# Side-chain swaps in an antibody Fv against an alphaproteobacterial metal-binding protein

A helical glutamate stands out in this site, met by histidine, arginine and aromatic side chains from the starting antibody Fv. It belongs to the target, a metal-binding protein from Alphaproteobacteria, whose sequence here may cover just one domain.

Target sequence: MADASAPVELLVCTTCRAGQPTDAEGPRPGTQLFDALGASDLPDNVTIKGVECFSNCDFGCSITVRGGDERWTYVYGNFTGADDAELVADGITKYAATADGLVPWRERSTHFRKNCIARIPPLEIPE

Starting Fv: VH: EVQLQQSGAELVRPGALVKLSCKASGFTFSRYFIHWVKQRPEQGLELIGWILPAVGITIYDPKFQDKASITADTSSNTAYLQLSSLTSEDTAVYYCARYRFGTFSYWGQGTTLTVSS VL: DIKMTQSPSSMSASLGESVTITCKASRDINDDLSWYQQKPWKSPKTLIYYASSLQDGVPSRFSGSGSGQDYSLTISSLESDDTATYYCLQNYKSPRTFGSGTKLELK

A model of the two together, with the target as the first chain:
Amino acid sequence: MADASAPVELLVCTTCRAGQPTDAEGPRPGTQLFDALGASDLPDNVTIKGVECFSNCDFGCSITVRGGDERWTYVYGNFTGADDAELVADGITKYAATADGLVPWRERSTHFRKNCIARIPPLEIPE
Amino acid sequence: EVQLQQSGAELVRPGALVKLSCKASGFTFSRYFIHWVKQRPEQGLELIGWILPAVGITIYDPKFQDKASITADTSSNTAYLQLSSLTSEDTAVYYCARYRFGTFSYWGQGTTLTVSS
Amino acid sequence: DIKMTQSPSSMSASLGESVTITCKASRDINDDLSWYQQKPWKSPKTLIYYASSLQDGVPSRFSGSGSGQDYSLTISSLESDDTATYYCLQNYKSPRTFGSGTKLELK
Repeated sequence: MADASAPVELLVCTTCRAGQPTDAEGPRPGTQLFDALGASDLPDNVTIKGVECFSNCDFGCSITVRGGDERWTYVYGNFTGADDAELVADGITKYAATADGLVPWRERSTHFRKNCIARIPPLEIPE
Repeated sequence: EVQLQQSGAELVRPGALVKLSCKASGFTFSRYFIHWVKQRPEQGLELIGWILPAVGITIYDPKFQDKASITADTSSNTAYLQLSSLTSEDTAVYYCARYRFGTFSYWGQGTTLTVSS
Repeated sequence: DIKMTQSPSSMSASLGESVTITCKASRDINDDLSWYQQKPWKSPKTLIYYASSLQDGVPSRFSGSGSGQDYSLTISSLESDDTATYYCLQNYKSPRTFGSGTKLELK
């Protein structure tokens, strides 16, 4: 806890269809990912929140990870549902252990390396 | 220490149903994804599916969707693999395993299932 | 499903030699590949994950390389303990799929 005291938020798009037809039955892939992550082993300072994604049917499921005024915020995409819960839990565990949100490249899963949609600087950027 | 202890060998007749077990210790069982893997000598390793015990969410490889049922009992830290309508093609060693950080780092010792008349 | 074509299916080599085992994926798997060693009547053991990262406790004579669709496991300076079957696994897309295995025997 010495270098990662600030809370981390994991935002999961719960409305994502991950390319399924609009008439598919059962829980959406985004909701399945959210539920699996909420039940998985995550660090104590991580909170998972469901959010609605606007117009993201063609891009797979997305997540946002952020935390504290000093951490970079990352948006990742192209998740397919609960099958990706393990790799997301792994990535968030690494992120939450950092003070600045910068996980060393070689410690990132290949999905996180290849599917970063956006990288947003910390809230407290010097002018 | 992480351990996955599987039930003993099974000899069953075609058409029967069998339930294999995998008892976990050394970690918070309910919050980890527990996988089942089938191994036949000439066909190698095949993933059957997995369960997240805390909520009972399961995912199956499509070829096992009608063959296998994965369940868990969090009070006994035990995952189960049930196989139905057994045929000789179900003769195999079955493993439970835990996946994290890009790999299956922990495996049970395997359970040999023999389907024979 | 992503097909993993592993070759050779078997091989023989001498102590101290270097061998290479290959896996070809039917599509780009973005380095999401692991290698396992399995000895007779034992469960598999991880050697390599994320294509090239060495699992803790595995000797450095094991190495992984490759990208895209083409991946290799190299075992340098073979030891008698290396007699085993080796498998690759893609973890890029569900369902996760294994290669068919490479049986390594020492002469």

All structures and binding effects described here are computed, and none is measured experimentally. The prefixes H: and L: mark the antibody's heavy and light chains, while unprefixed residues belong to the target. Numbering runs sequentially along each chain.

The glutamate, Glu86, accepts a hydrogen bond from H:His35, forms a salt bridge with L:Arg96 and lies against H:Phe33 and H:Tyr99. The heavy chain also covers the stretches from Asp35 to Asp41 and from Asp90 to Lys94, and the light chain reaches Thr110 and Lys114. Each design is compared with the template, the best Fv up to that point.

## H:Leu52Glu

In CDR-H2, H:Leu52 rests against Ala36 and Ala39 on a target helix. Swapping it for glutamate brings a large predicted loss, and leucine stays.

The design has no reliable pose from which to read contacts. Alanine methyl groups offer a carboxylate no partner, so the likely cost is burying a charge on a nonpolar patch.

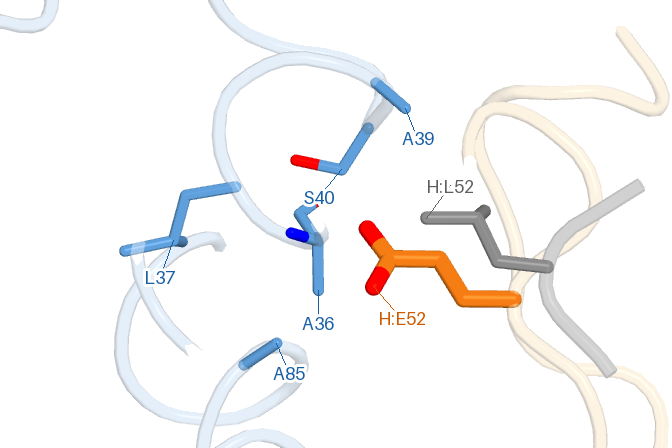
H:Leu52Glu is laid onto the template's pose, with the old side chain in gray, the new one in orange and target residues, including Ala36 and Ala39, in blue. These views use one predicted model apiece and draw its polar contacts as dashes; the discussion ignores those that don't recur across predictions.

## H:Gly102Met

Methionine replaces H:Gly102, a CDR-H3 residue that only grazes Asp90. This design is predicted to bind worse and is set aside.

Its placement on the target is uncertain. A long side chain may crowd the loop, or the loop may need a backbone shape that glycine adopts more easily.

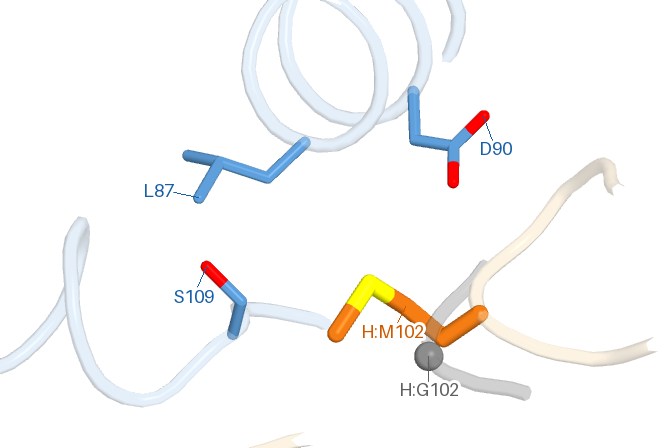
H:Gly102Met is shown with target residues Leu87, Asp90 and Ser109.

## H:Arg31His

H:Arg31 of CDR-H1 donates hydrogen bonds to the backbone of Gly38 and Ser40, lies along Ala39, Ser40 and Asp41, and shares a main-chain hydrogen bond with Asp41. With histidine here, predicted binding is far weaker, so the template keeps arginine.

No dependable pose emerges. Arginine suits the exposed carbonyls at the end of a helix, and the shorter, mostly neutral histidine probably cannot engage them in the same way.

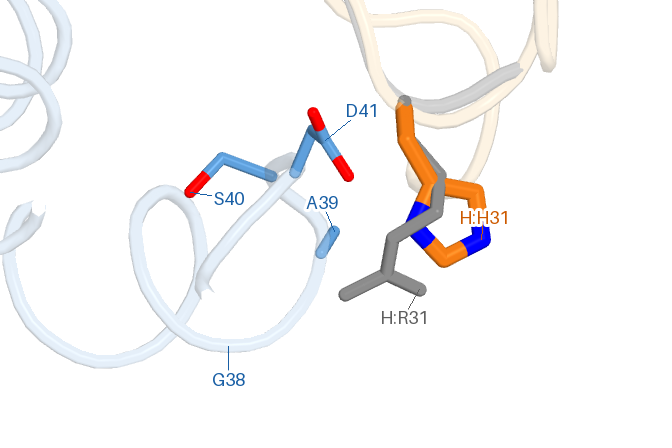
H:Arg31His appears beside target residues Gly38, Ala39, Ser40 and Asp41.

## H:Phe33Lys

This swap puts lysine in place of H:Phe33, the CDR-H1 ring that touches Ser40, Ala85 and Glu86. It is predicted to destabilize the complex greatly and is dropped.

The lysine's contacts cannot be assigned with confidence. Although the nearby surface is acidic, a flexible cation seems a poor substitute for the broad nonpolar face of a ring.

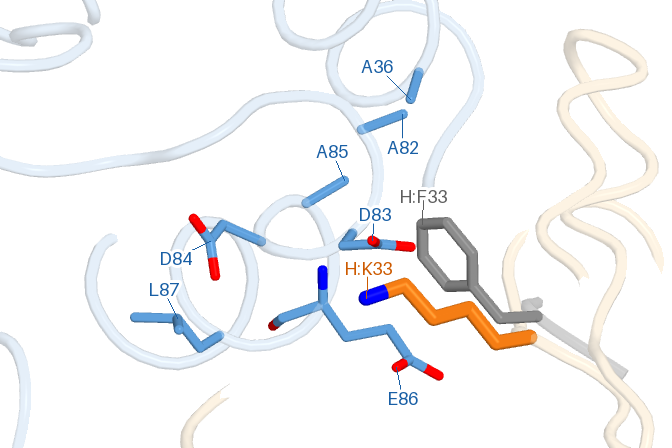
H:Phe33Lys is overlaid on the template's pose near target residues Ala82, Asp83, Ala85 and Glu86.

## H:Leu52Trp

H:Leu52, the partner of Ala36 and Ala39, now becomes tryptophan. The result is predicted to bind far worse, and leucine again remains.

The pose is unresolved, but a bulky indole plausibly lacks room against the helix. Together with the glutamate design, this suggests that the position needs both nonpolar character and moderate size.

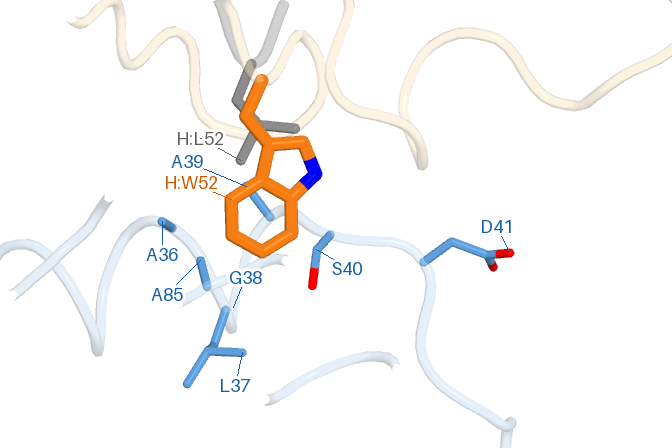
H:Leu52Trp is placed on the template's pose among target residues Ala36 to Asp41 and Ala85.

## L:Ser94Asn

In CDR-L3, L:Ser94 touches Asp83 and forms a hydrogen bond with it. Asparagine leaves predicted binding about the same, and the template retains serine.

The new side chain only brushes Asp83, while H:Ile59 settles against that aspartate. Contact between H:Ile57 and Asp35 disappears, as does the backbone hydrogen bond between L:Asn30 and Thr110. The serine's bond may be worth little, or the rearrangement may offset its loss.

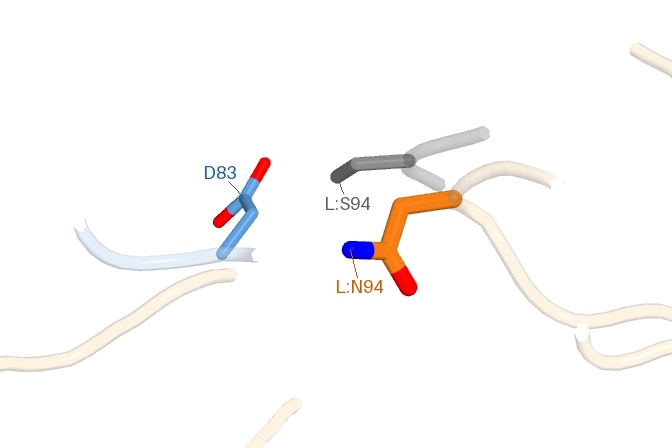
L:Ser94Asn is drawn with target residue Asp83.

## H:Ile59Ser

H:Ile59 of CDR-H2 makes only glancing contact with Ala82 and Asp83. Its replacement by serine gives a predicted loss and is not carried forward.

With no trustworthy pose and so little initial contact, the cause is unclear. Isoleucine may support neighbouring antibody side chains in a way that a small polar residue cannot.

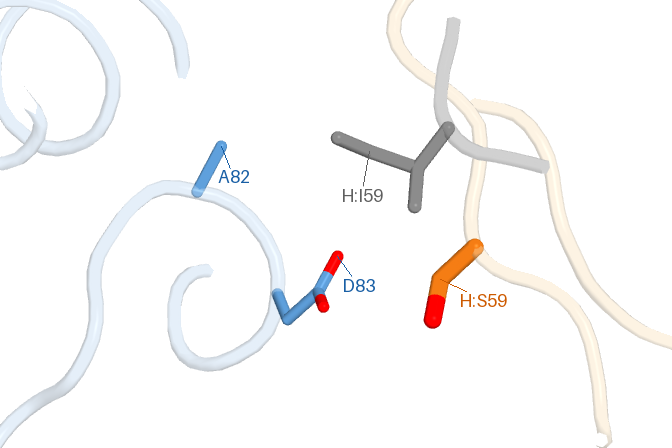
H:Ile59Ser is shown alongside target residues Ala82 and Asp83.

## H:Val55Ile

H:Val55 in CDR-H2 sits against Ala39, and isoleucine extends it by one carbon. Predicted binding is stronger, and this design becomes the template.

H:Ile55 keeps Ala39 and also reaches Asp35. Elsewhere, H:Trp50 gains contact with Asp83, while H:Phe33 leaves Ser40 and H:Ile57 leaves Asp35 and Ala36. The longer side chain probably covers the helix more fully while preserving valine's branched, nonpolar character.

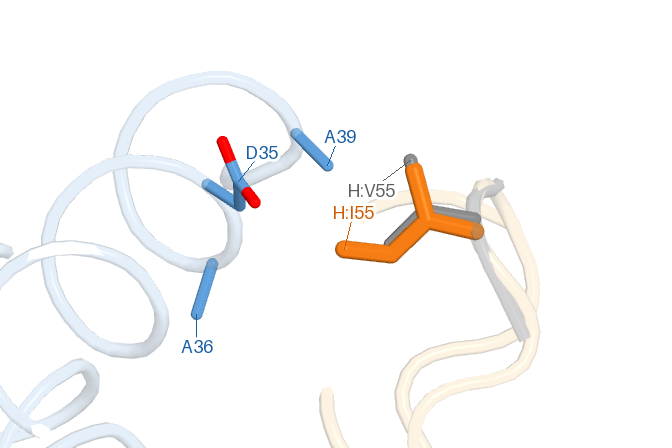
H:Val55Ile appears with target residues Asp35, Ala36 and Ala39.

## H:Gly102Met revisited

On the template carrying H:Ile55, methionine again replaces H:Gly102, which still just skims Asp90. The swap is predicted to destabilize the complex, so glycine stays.

Methionine makes no more of Asp90 than glycine does. H:Arg100 gains a salt bridge to Asp41 and a hydrogen bond to its backbone, H:Phe33 returns to Ser40, and H:Trp50 loses Asp83. These shifts do not explain the outcome, but a predicted loss on both templates suggests that the loop itself prefers glycine.

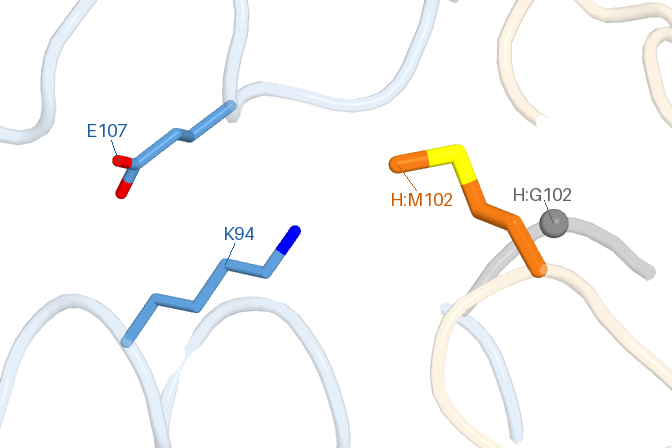
H:Gly102Met is drawn with target residues Lys94 and Glu107.

## L:Asn30Gly

L:Asn30 in CDR-L1 leans on Lys114 and hydrogen-bonds to Thr110 through its backbone. Removing the side chain yields a predicted gain, and glycine joins H:Ile55 in the template.

L:Gly30 has only faint contact with Thr110, but L:Asp28 now forms a salt bridge with Lys114. H:Phe33 regains Ser40 and H:Arg100 bonds to the Asp41 backbone, while H:Trp50 parts from Asp83 and L:Tyr50 from Ser109. The benefit is probably indirect, with glycine giving the loop room or flexibility to pair its aspartate with the lysine.

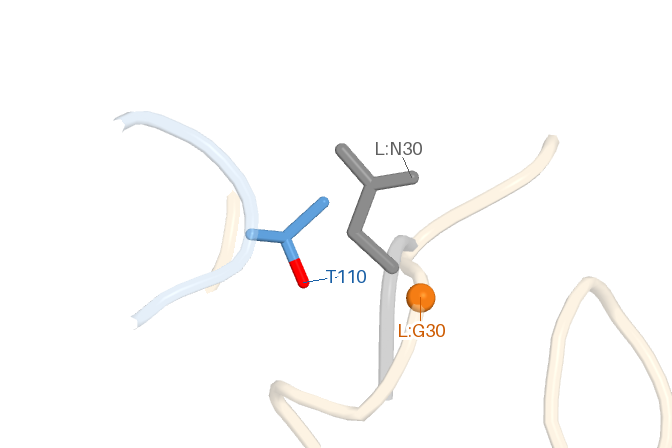
L:Asn30Gly is shown near target residue Thr110, with the earlier antibody laid onto the new pose.

## H:Tyr32Asp

Aspartate replaces H:Tyr32 of CDR-H1, which lies against Asp41 and hydrogen-bonds to it. Predicted binding is essentially unchanged, and the template keeps tyrosine.

H:Asp32 makes no lasting contact with the target, and H:Arg100 loses its hydrogen bonds to Thr93 and the Asp41 backbone. The contacts do not account for this tolerance, though these interactions may simply contribute little.

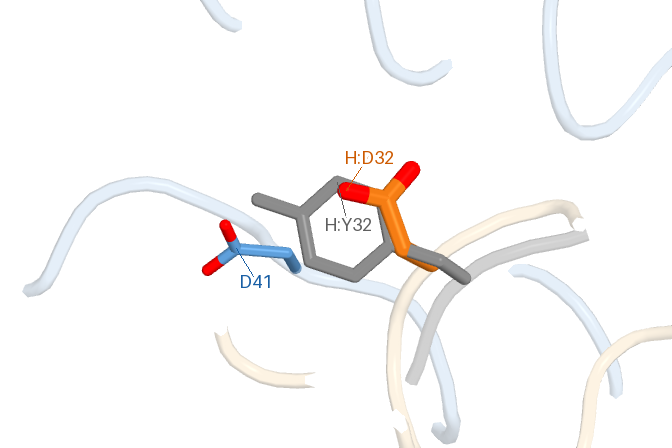
H:Tyr32Asp appears beside target residue Asp41.

## H:Ile57Met

In the current template, H:Ile57 of CDR-H2 touches Gln32. The methionine design is predicted to bind better and takes over as the template.

H:Met57 spans both Gln32 and Ala36, probably because a flexible, unbranched chain follows the helix surface more closely. New hydrogen bonds link H:Trp50 to Asp83 and L:Asp31 to Thr110, and H:Arg100 meets Glu86, so changes elsewhere may share the credit. In exchange, H:Phe33 loses Ser40, H:Arg100 a hydrogen bond to Thr93, and L:Asp31 its packing against Arg113.

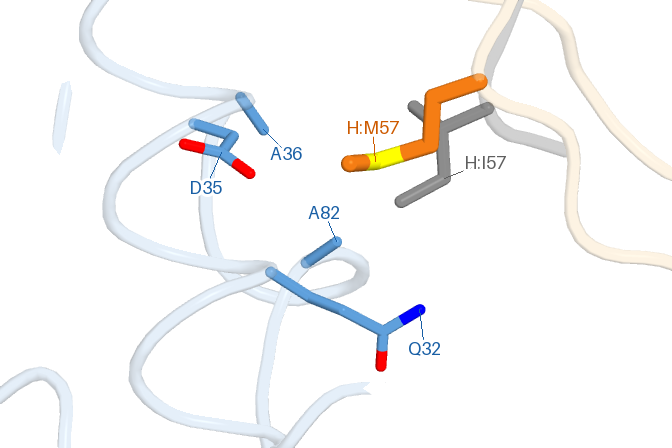
H:Ile57Met is shown with target residues Gln32, Asp35, Ala36 and Ala82.

## H:Phe101Leu

H:Phe101 in CDR-H3 lies across Asp90, Thr93 and Lys94, and its backbone hydrogen-bonds to Asp90. Leucine causes a large predicted loss, leaving the template as it is.

H:Leu101 touches Glu86 and Asp90 but gives up Thr93, Lys94 and the backbone bond. H:Arg31 and H:Tyr32 lose their hydrogen bonds to Asp41, while the light chain gains contacts with Lys114 and Asn78. Such scattered changes suggest that the ring helps to seat the whole Fv.

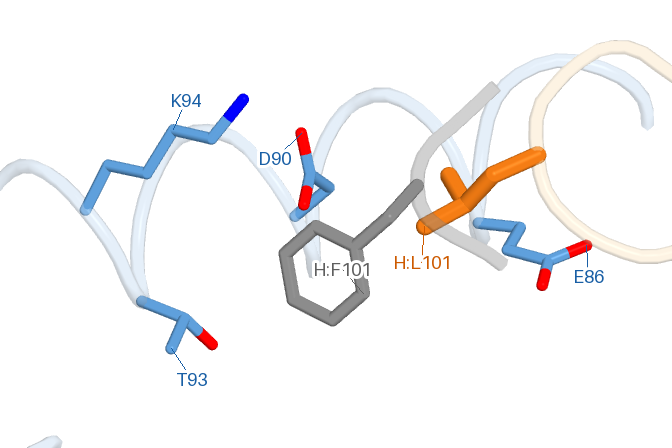
H:Phe101Leu is drawn among target residues Glu86, Asp90, Thr93 and Lys94.

## H:Arg31Ile

Isoleucine replaces H:Arg31, which bonds to the Gly38 and Ser40 backbone and runs along Ala39 to Asp41. Predicted binding is much weaker, and arginine is retained.

H:Ile31 preserves the packing and the main-chain bond with Asp41, but has no side-chain donor for Gly38 and Ser40. H:Arg100 trades Glu86 and Ala89 for a salt bridge with Asp41, and L:Ser94 loses its bond to Asp83. As with histidine, the missing guanidinium group is the likeliest cause.

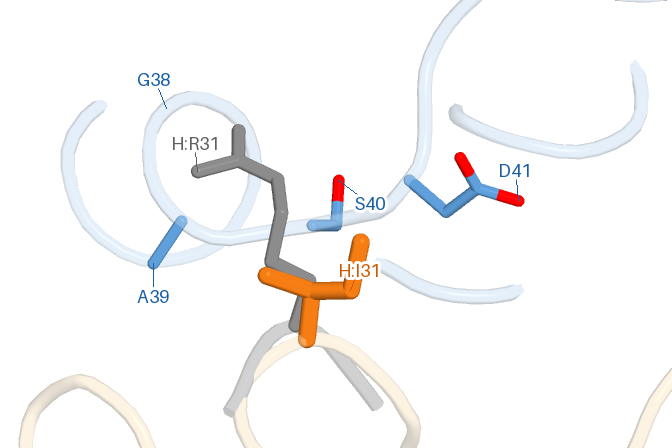
H:Arg31Ile is shown with target residues Gly38, Ala39, Ser40 and Asp41.

## The resulting Fv

The best design is H:Val55Ile + H:Ile57Met + L:Asn30Gly. It is predicted to bind far better than the starting Fv, and its interface is modelled with confidence.

Final Fv: VH: EVQLQQSGAELVRPGALVKLSCKASGFTFSRYFIHWVKQRPEQGLELIGWILPAIGMTIYDPKFQDKASITADTSSNTAYLQLSSLTSEDTAVYYCARYRFGTFSYWGQGTTLTVSS VL: DIKMTQSPSSMSASLGESVTITCKASRDIGDDLSWYQQKPWKSPKTLIYYASSLQDGVPSRFSGSGSGQDYSLTISSLESDDTATYYCLQNYKSPRTFGSGTKLELK

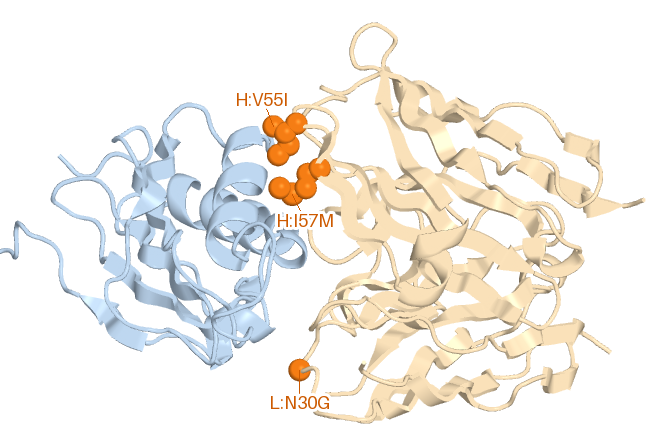
The whole final complex shows the target in pale blue, the antibody in pale orange and the side chains that differ from the start as orange spheres.

## What the target asks of a binder

The predictions favor a long hydrogen-bond donor, H:Arg31, for the backbone at Gly38 and Ser40, and aromatic rings at H:Phe33 and H:Phe101 for the helix running through Glu86 and Lys94. Polar partners for the acidic residues appear in both the starting and final models, though no swap tests them: H:His35 and L:Arg96 at Glu86, and H:Arg100 at Asp90.

Along the helix from Gln32 to Ala39, the favored side chains are nonpolar and medium-sized, as in H:Leu52, H:Ile55 and H:Met57. Glycine is preferred at L:Gly30 and H:Gly102, and isoleucine over serine at H:Ile59. H:Tyr32 and L:Ser94 each tolerate the one alternative tried.

The predictions argue against placing a charge or a bulky ring on the Ala36 and Ala39 patch, replacing the phenylalanine rings, or giving up the arginine that reaches the target's backbone.